# A nanobody on the surface of a bacterial DUF1653 protein

The surface covered by this nanobody, on a bacterial DUF1653 domain-containing protein, has three parts: a short, largely hydrophobic helix with the residues just beyond it, a run of acidic side chains, and the N-terminal segment.

Target sequence: MSDLITPGKYMHYKGNVYEVLGTAKHSETEEDLVLYFPAKTPGQLWVRPLAMFLEYIELNGEKTQRFKKIQ

Starting nanobody: QVQLQESGGGVVGPGGSLRLACAFSGRSSSEFSAAWFRQTPGEERDFVAAIFRIRDAISYGDFVEGRFTITRDNAKNTVNLQMNFLKPEDTADYYCAASERGTLRRSYAYWGQGTQVTVSS

The two are predicted to dock like this:
């Protein structure tokens, strides 16, 4: 089964590494959120809309993942 | 309710281009995250591209490698997939899907019937 996101390590295009724990559903809007944290500071759990985690951005005319799975 | 209908599939040589369209009827495409998936016989559907309801953020499957571009055309109420530099391994049935509130594959509740793309070697 290929979901659009799997738990593991992701690199932000600026080079910082994050750990994705999984996803959750926002109980009021029903939108998917990603649960993640900076690899260097594991106690700082963050969320953001999954769509904004998965997006490609344009850098120097090239489509680049905002967060790319590395493990 | 909403209904999805794909068009634009066909036969093309390697390196060629095709433009798929997914027509929404009943409701506006802007109410949805929309995605393209593809499937070869006997395999699970692979994610190709999505344009999400949130901010029209866009994502692609790894195998796309910059060759495809997804767009939403609100005036025509379509979601389109421009496919360039096609390879024989891109041969598949291509399906349009839509989700009202979720981003994950299982959230796509509305599906079209598919359109065949064949890239002959």
């Amino acid at each position: 089964m290929s979901d659009l996101i799997t738990p593991g390590k992701y690199m932000h295009y600026k080079g910082n590494v994050y750990e994705v724990l999984g996803t959750a559903k926002h109980s009021e809007t029903e939108e998917d959120l990603v649960l993640y944290f900076p690899a260097k500071t594991p106690g700082q759990l963050w969320v953001r809309p999954l769509a904004m985690f998965l997006e490609y951005i344009e850098l120097n005319g090239e489509k680049t993942q905002r967060f790319k799975k590395i493990q | 309710q909403v209904q999805l209908q794909e068009s634009g599939g066909g036969v093309v040589g390697p390196g060629g281009s095709l433009r798929l369209a997914c027509a929404f009827s009943g409701r506006s495409s802007s109410e949805f995250s929309a995605a393209w998936f593809r499937q070869t016989p006997g395999e699970e559907r692979d994610f190709v591209a999505a344009i999400f309801r949130i901010r029209d953020a866009i994502s692609y499957g790894d195998f796309v490698e910059g060759r495809f571009t997804i767009t939403r055309d609100n005036a025509k109420n379509t979601v389109n997939l421009q496919m360039n530099f096609l390879k024989p391994e891109d041969t598949a049935d291509y399906y349009c899907a839509a989700s009202e509130r979720g981003t994950l594959r299982r959230s796509y509740a509305y599906w079209g019937q598919g359109t065949q793309v064949t890239v002959s070697s």

Residues are numbered sequentially along each chain, without an antibody numbering scheme. All structures and binding outcomes here are computational predictions, not measurements.

The binder's CDR2 loop lies against target Glu31 and the stretch from Ala51 to Tyr56, while CDR3 reaches target Asp3, Glu30, Asp32 and Leu50. Every substitution is in the binder, and each variant is built on and compared with the reference, the best design up to that point.

## The CDR2 and CDR3 footprint

The first variant combines p.Phe52Trp, p.Glu100Gly, p.Leu104Pro and p.Arg105His. Phe52 rests on target Ala51 and Leu54, and Leu104 lies against target Asp32 and Leu50, with a backbone hydrogen bond to Asp32. Glu100 has no steady partner, and Arg105 grazes the target's N terminus. The variant is predicted to stick far worse than the reference. No reliable complex emerges. Proline lacks an amide hydrogen and may break the Asp32 bond, though any of the four changes could contribute.

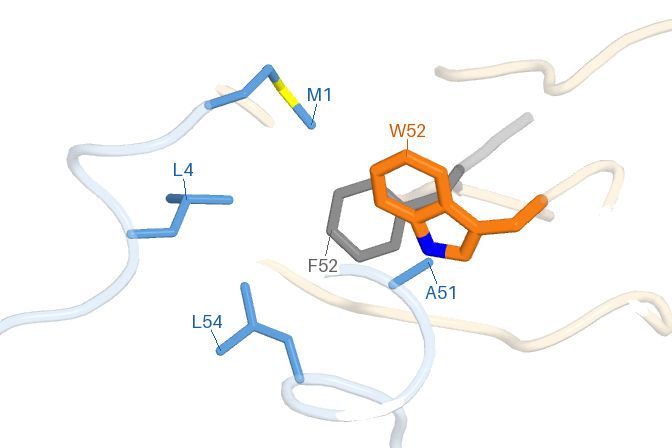
The p.Phe52Trp site with target Met1, Leu4, Ala51 and Leu54; close-ups show old side chains in gray, new ones in orange and target residues in blue. Dashes in these pictures mark polar contacts in a single prediction; the text follows the consensus of the predictions, so the two can differ.

Next come p.Ile54His, p.Ile58Thr, p.Arg101Gly and p.Tyr108Phe. Ile54 touches target Glu31, Ala51 and Met52, Ile58 pairs backbones with target Tyr56, Arg101 leans on target Glu30, and Tyr108 makes no lasting contact. Taken together, they appear to disfavor predicted binding strongly. The binder's placement becomes uncertain, perhaps because both loops give up packing at once.

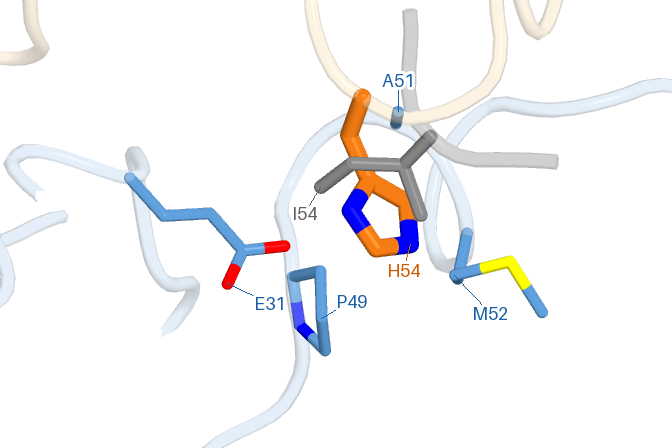
The p.Ile54His site with target Glu31, Pro49, Ala51 and Met52.

Another variant carries p.Arg53Gly, p.Ile54Leu, p.Ile58Val and p.Gly102Asn. It replaces the same two isoleucines, along with Arg53, which forms a salt bridge with target Glu31, and Gly102, which skims the acidic run. The set may render the binder far less potent in the model. No dependable pose is found, and the removed salt bridge is one possible cause among several.

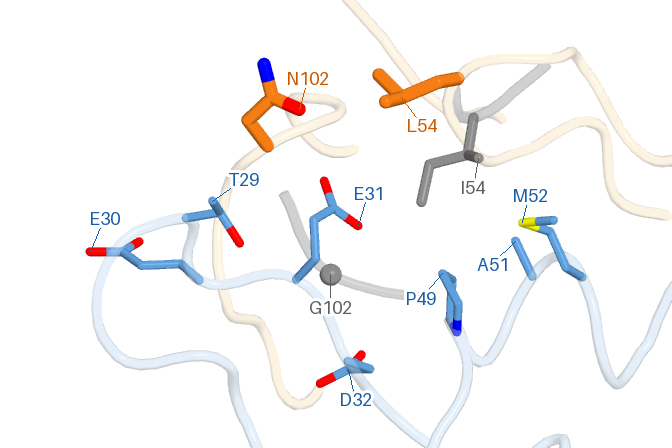
p.Ile54Leu and p.Gly102Asn overlaid on the reference pose, near target Glu30, Glu31, Asp32, Ala51 and Met52.

The substitutions p.Ile58Asn, p.Ser59Tyr, p.Thr103Met and p.Arg105Gln follow. Besides Ile58 and Arg105, they replace Ser59, hydrogen-bonded to the backbone of target Leu54, and Thr103, which touches target Leu50 and bonds through its backbone to target Asp32. This binder is expected to adhere far worse than the reference. Its position is unresolved; larger side chains at 59 and 103 may crowd the helix.

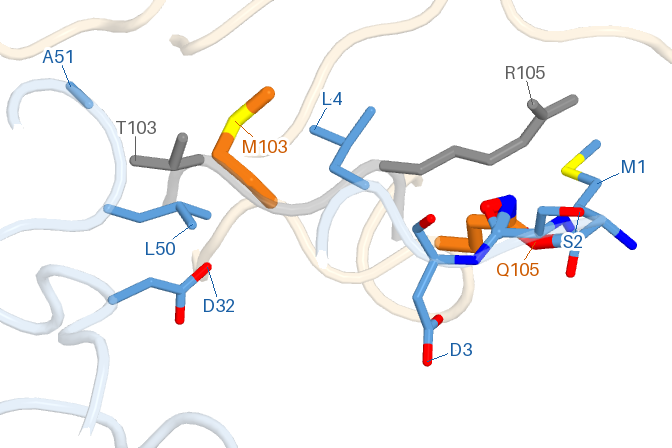
p.Thr103Met and p.Arg105Gln with the target's N terminus, Asp32, Leu50 and Ala51.

## CDR3 between the N terminus and the helix

The single substitution p.Arg105Leu replaces an arginine that only brushes target Met1, Ser2 and Asp3. Taken on its own, it appears to favor predicted binding, and the variant becomes the reference. Leu105 settles against all three residues and target Leu4. Binder Phe37 and Trp111 also meet target Met1, and Thr103 reaches target Ala51. A compact nonpolar side chain probably gives the N terminus a better resting surface than a long, charged one.

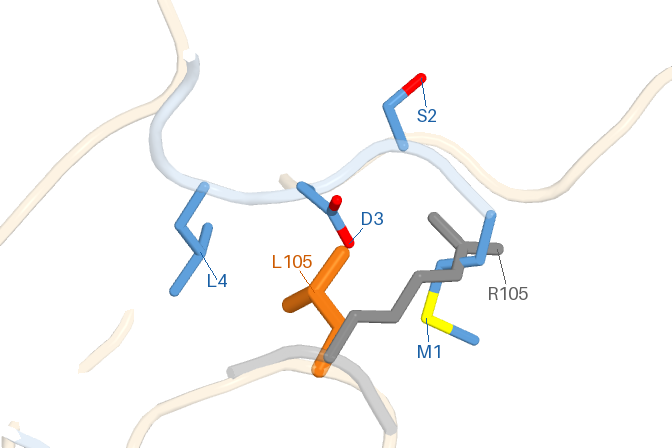
p.Arg105Leu with target Met1, Ser2, Asp3 and Leu4.

One position earlier, p.Leu104Phe replaces the leucine held against target Asp32 and Leu50. It may render the binder far less potent than the reference, according to the prediction. No convincing complex forms, which suggests that the loop, as arranged here, cannot accommodate the ring.

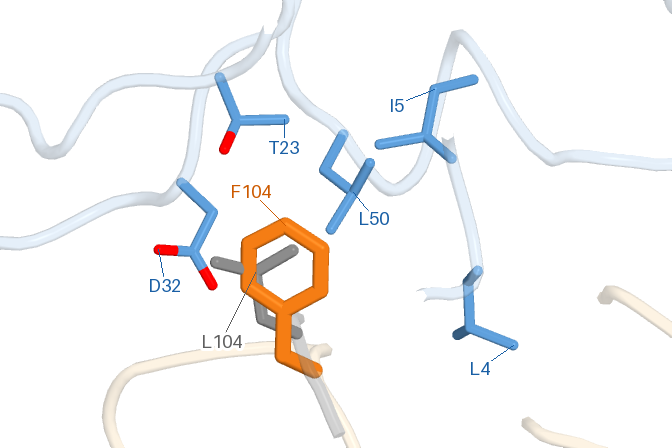
p.Leu104Phe with target Leu4, Ile5, Thr23, Asp32 and Leu50.

A broader change joins p.Gly102Ile, p.Thr103Leu, p.Leu104Pro and p.Leu105Tyr. The old residues span the loop's path from target Asp32, across Leu50 and Ala51, to the N terminus. The variant is modelled as sticking far worse. It has no settled placement, plausibly because so much added bulk and a proline distort the backbone that bonds to Asp32.

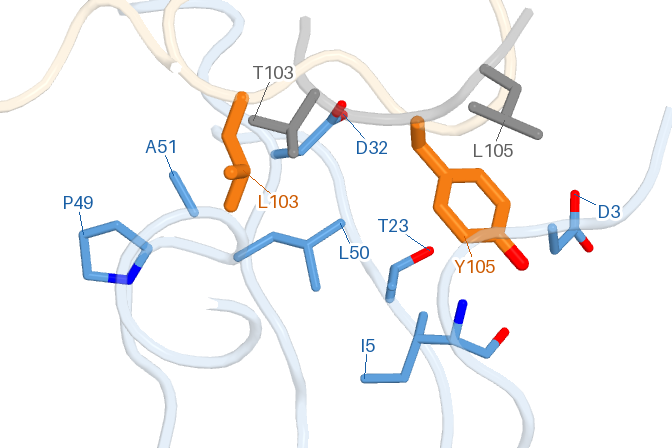
p.Thr103Leu and p.Leu105Tyr overlaid on the reference pose, near target Asp3, Ile5, Asp32, Leu50 and Ala51.

The next variant has only p.Leu105Tyr, at the residue cushioning target Met1 through Leu4. By itself, it appears to disfavor computed binding strongly. Without a trustworthy pose the reason is uncertain, but a long ring with a polar tip may fit poorly where leucine sits.

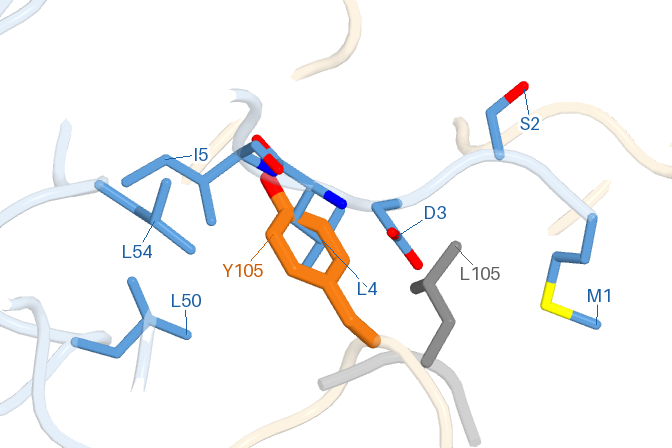
p.Leu105Tyr overlaid on the reference pose, near target Met1 to Ile5, Leu50 and Leu54.

Both loops change with p.Phe52Arg, p.Ala57Ile, p.Thr103Ile and p.Leu105Pro. Phe52 and Thr103 contact the target helix, Ala57 touches target Glu55, and Leu105 supports the target's N terminus. The combination may leave the binder much less potent in the model. No clear docking results; a charge against the hydrophobic helix and a proline in CDR3 are both plausible liabilities.

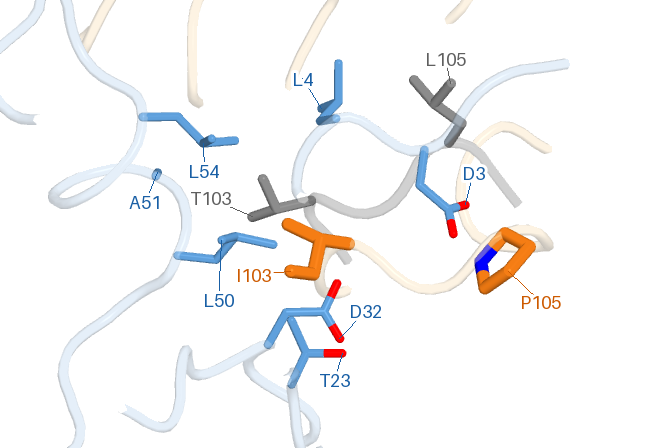
p.Thr103Ile and p.Leu105Pro overlaid on the reference pose, near target Asp3, Leu4, Asp32, Leu50 and Ala51.

The pair p.Gly102Ser and p.Leu104Phe alters a glycine that grazes target Asp32 and the leucine bonded to it. This binder is predicted to hold on far worse than the reference. Its pose is again undefined, so serine does not rescue the phenylalanine in this setting.

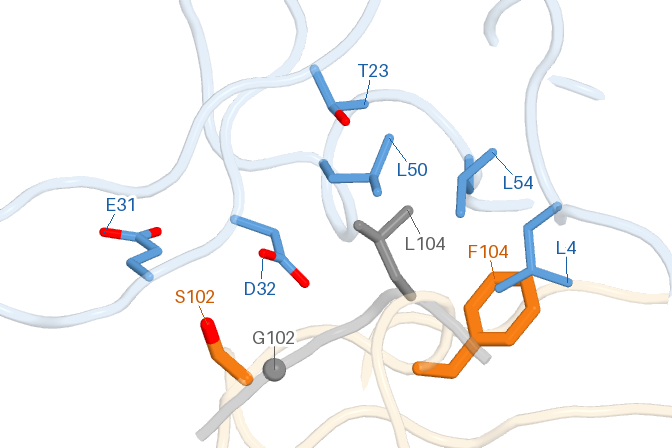
p.Gly102Ser and p.Leu104Phe overlaid on the reference pose, near target Thr23, Glu31, Asp32 and Leu50.

## Around target Asp32 and Met52

A further variant brings together p.Ser33Asn, p.Ile54Thr, p.Gly102Ser and p.Thr103Val. Ser33, in CDR1, has no steady contact, and Ile54 touches target Glu31 and Met52. Gly102 skims target Asp32, while Thr103 bonds to it and meets target Leu50 and Ala51. As a group, these appear to favor predicted binding, and all four pass into the reference.

Ser102 now hydrogen-bonds to Asp32, and Val103 keeps the backbone bond and the Leu50 contact. Thr54 retains Met52, and Asn33 stays out of contact. Binder Leu104 loses its hold on Asp32 and Leu50. The serine bond may compensate, although this variant cannot apportion credit.

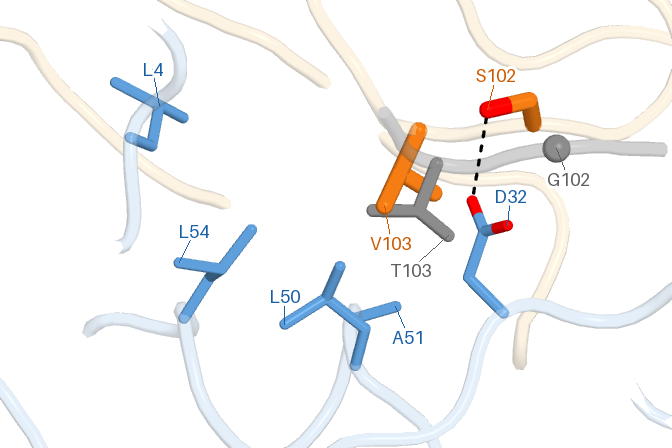
p.Thr103Val and p.Gly102Ser with target Leu4, Asp32, Leu50, Ala51 and Leu54.

The reversion p.Ser102Gly removes the hydroxyl that bonds to target Asp32. It may render the binder far less potent, the model indicates. Gly102 only brushes target Glu30 and Asp32. Leu104 regains its packing and Glu44 meets target Met1, but Phe52 parts from target Leu54, Tyr60 loses its backbone bond to target Tyr56, and Leu105 leaves target Asp3. This isolates Ser102 as important in this background, probably because its bond to the carboxylate positions the loop.

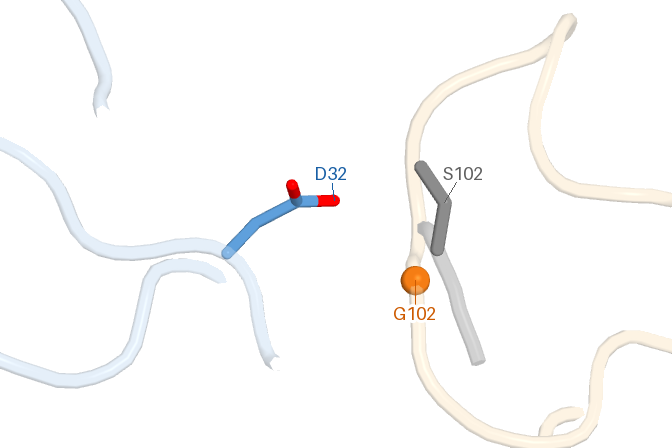
p.Ser102Gly with target Asp32.

Next are p.Thr54His, p.Ala57Ser, p.Ile58Thr and p.Leu105Arg, at residues touching target Met52, Glu55, Tyr56 and the N terminus, respectively. The variant is expected to stick far worse than the reference. The three CDR2 contacts persist, and Arg105 keeps Met1 and Leu4, trading Asp3 for a bond to the Ser2 backbone. These modest shifts do not explain so large a decline, though it agrees with the earlier preference for leucine over arginine.

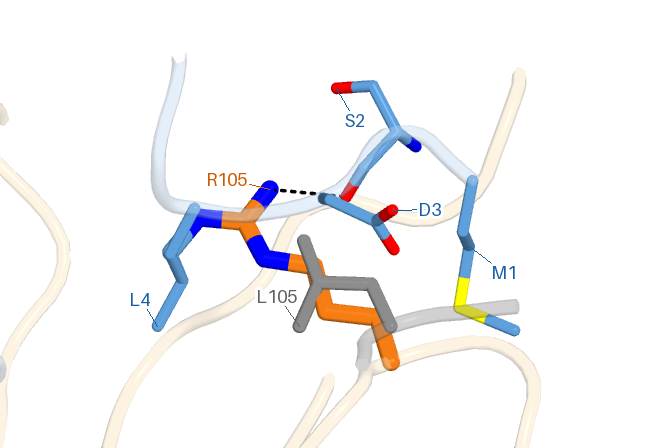
p.Leu105Arg with target Met1, Ser2, Asp3 and Leu4.

Pairing p.Ser102Gly with p.Val103Leu changes both residues bonded to target Asp32, the second of which also rests on target Leu50. Together they appear to disfavor modelled binding strongly. Leu103 keeps the backbone bond and reaches target Ala51, and Arg101 gains a bond to the backbone of target Thr29, but contacts with target Met1, Asp3 and Lys63 are lost. Removing the serine could alone account for the result.

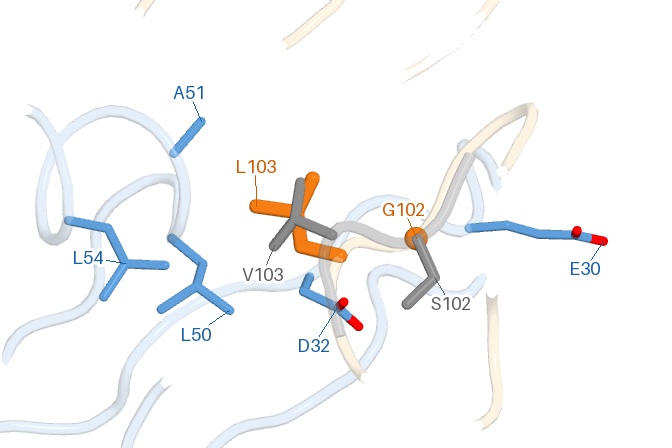
p.Val103Leu and p.Ser102Gly with target Glu30, Asp32, Leu50, Ala51 and Leu54.

With p.Ser102Lys and p.Leu105Ile, the old contacts are the serine's bond to target Asp32 and the leucine's packing on target Met1, Asp3 and Leu4. The pair may make the binder far less potent in the prediction. No reliable pose remains. Lysine complements aspartate in charge but may be too long here, and isoleucine's branching could also interfere.

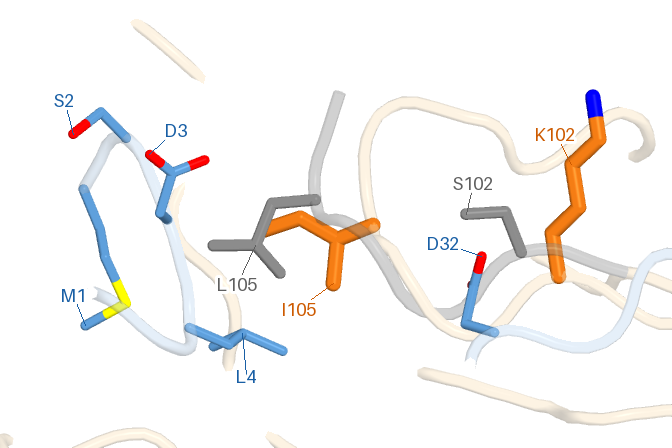
p.Leu105Ile and p.Ser102Lys with target Met1 to Leu4 and Asp32.

## The leucine patch and its acidic rim

Another variant combines p.Ser59Leu and p.Leu104Phe. Ser59 touches target Leu54 and bonds to its backbone, while Leu104 now only grazes target Asp32 and Leu50. This binder is predicted to stick better than the reference, and replaces it.

Leu59 gives up the hydrogen bond but nestles against target Leu4, Leu54 and Tyr56. Phe104 spreads over target Asp3, Thr23, Asp32 and Leu50. Ala57 gains target Ala51 and Arg106 adds a backbone bond to Asp3, while binder Phe37, Phe47 and Phe52 each lose a contact. Phenylalanine was unfavorable twice when Leu104 was firmly engaged. The rearranged loop may now leave room for it, or Leu59 may supply the gain.

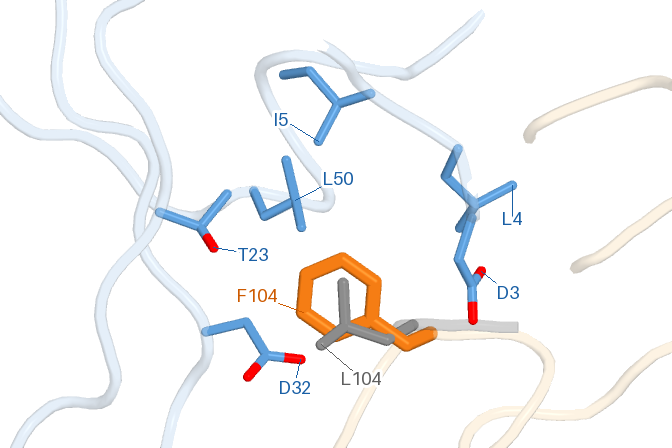
p.Leu104Phe with target Asp3, Leu4, Ile5, Thr23, Asp32 and Leu50.

The set p.Thr54Asp, p.Ile58Pro, p.Arg101Thr and p.Leu105Tyr comes next. In this reference, Thr54 hydrogen-bonds to target Glu31, Ile58 pairs with target Tyr56, Arg101 touches target Glu30, and Leu105 lies on target Asp3 and Leu4, bonding through its backbone to Asp3. Collectively they appear to disfavor predicted binding strongly. The complex is unresolved. Aspartate may repel Glu31, proline may disrupt the backbone pairing, and Tyr105 was already unfavorable alone.

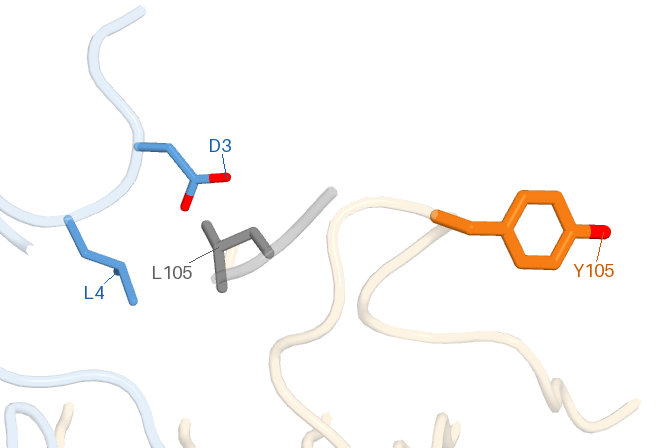
p.Leu105Tyr overlaid on the reference pose, near target Asp3 and Leu4.

The substitution p.Arg101Lys changes the residue lying along target Glu30. It may leave the binder about equally potent in the model, and the reference keeps its arginine. Lys101 makes the same contact, suggesting that either long, positive side chain serves.

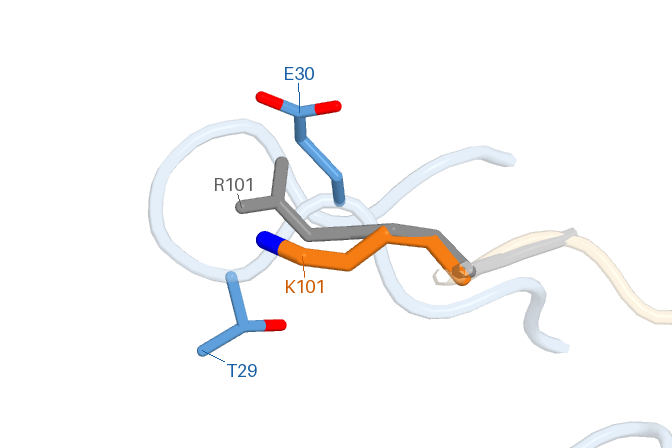
p.Arg101Lys with target Thr29 and Glu30.

In p.Arg106Met, the old residue holds target Asp3 by a salt bridge and a backbone hydrogen bond. The variant is predicted to stick far worse than the reference. No credible pose is obtained. Methionine keeps much of the length but none of the charge, so the salt bridge is probably a key anchor.

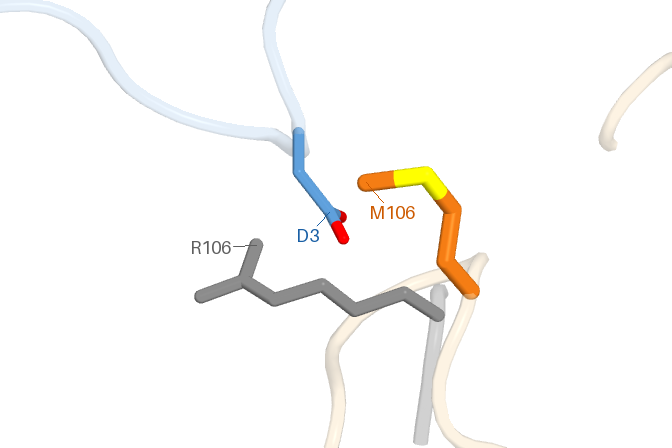
p.Arg106Met overlaid on the reference pose, near target Asp3.

## The assembled interface

The best design carries p.Ser33Asn, p.Ile54Thr, p.Ser59Leu, p.Gly102Ser, p.Thr103Val, p.Leu104Phe and p.Arg105Leu. It is predicted to bind far better than the starting nanobody, with a confidently modelled interface.

Final sequence: QVQLQESGGGVVGPGGSLRLACAFSGRSSSEFNAAWFRQTPGEERDFVAAIFRTRDAILYGDFVEGRFTITRDNAKNTVNLQMNFLKPEDTADYYCAASERSVFLRSYAYWGQGTQVTVSS

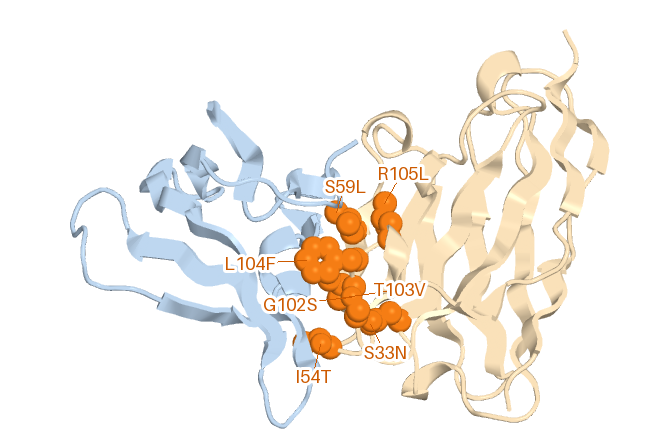
The final complex, with the target in pale blue, the binder in pale orange and side chains that differ from the start as orange spheres.

## What the target asks of a binder

The predictions favor polar anchors on either side of a hydrophobic center. Single substitutions give the clearest support to three binder positions: a small hydroxyl at 102 for target Asp32, leucine at 105 against the target's N terminus, and a positive charge at 106 for target Asp3. At 101, arginine and lysine suit target Glu30 about equally.

Binder Val103 and Phe104 cover target Leu50, and Leu59 meets target Leu4, Leu54 and Tyr56. These entered in combinations, and Phe104 is tolerated only in the later background. Binder Phe52 and Ala57 rest on target Ala51, Thr54 bonds to target Glu31, Arg55 pairs with target Glu55 despite nearby Arg66, and Ile58 pairs backbones with target Tyr56. Framework Tyr60 and Thr69 hold target Lys63. None of these last contacts is tested in isolation.

The predictions disfavor removing the hydroxyl at 102 or the charge at 106, and placing tyrosine or arginine at 105. On weaker evidence from combined substitutions, they also disfavor proline at 58, 104 or 105, bulky side chains at 102, and an acidic residue facing target Glu31.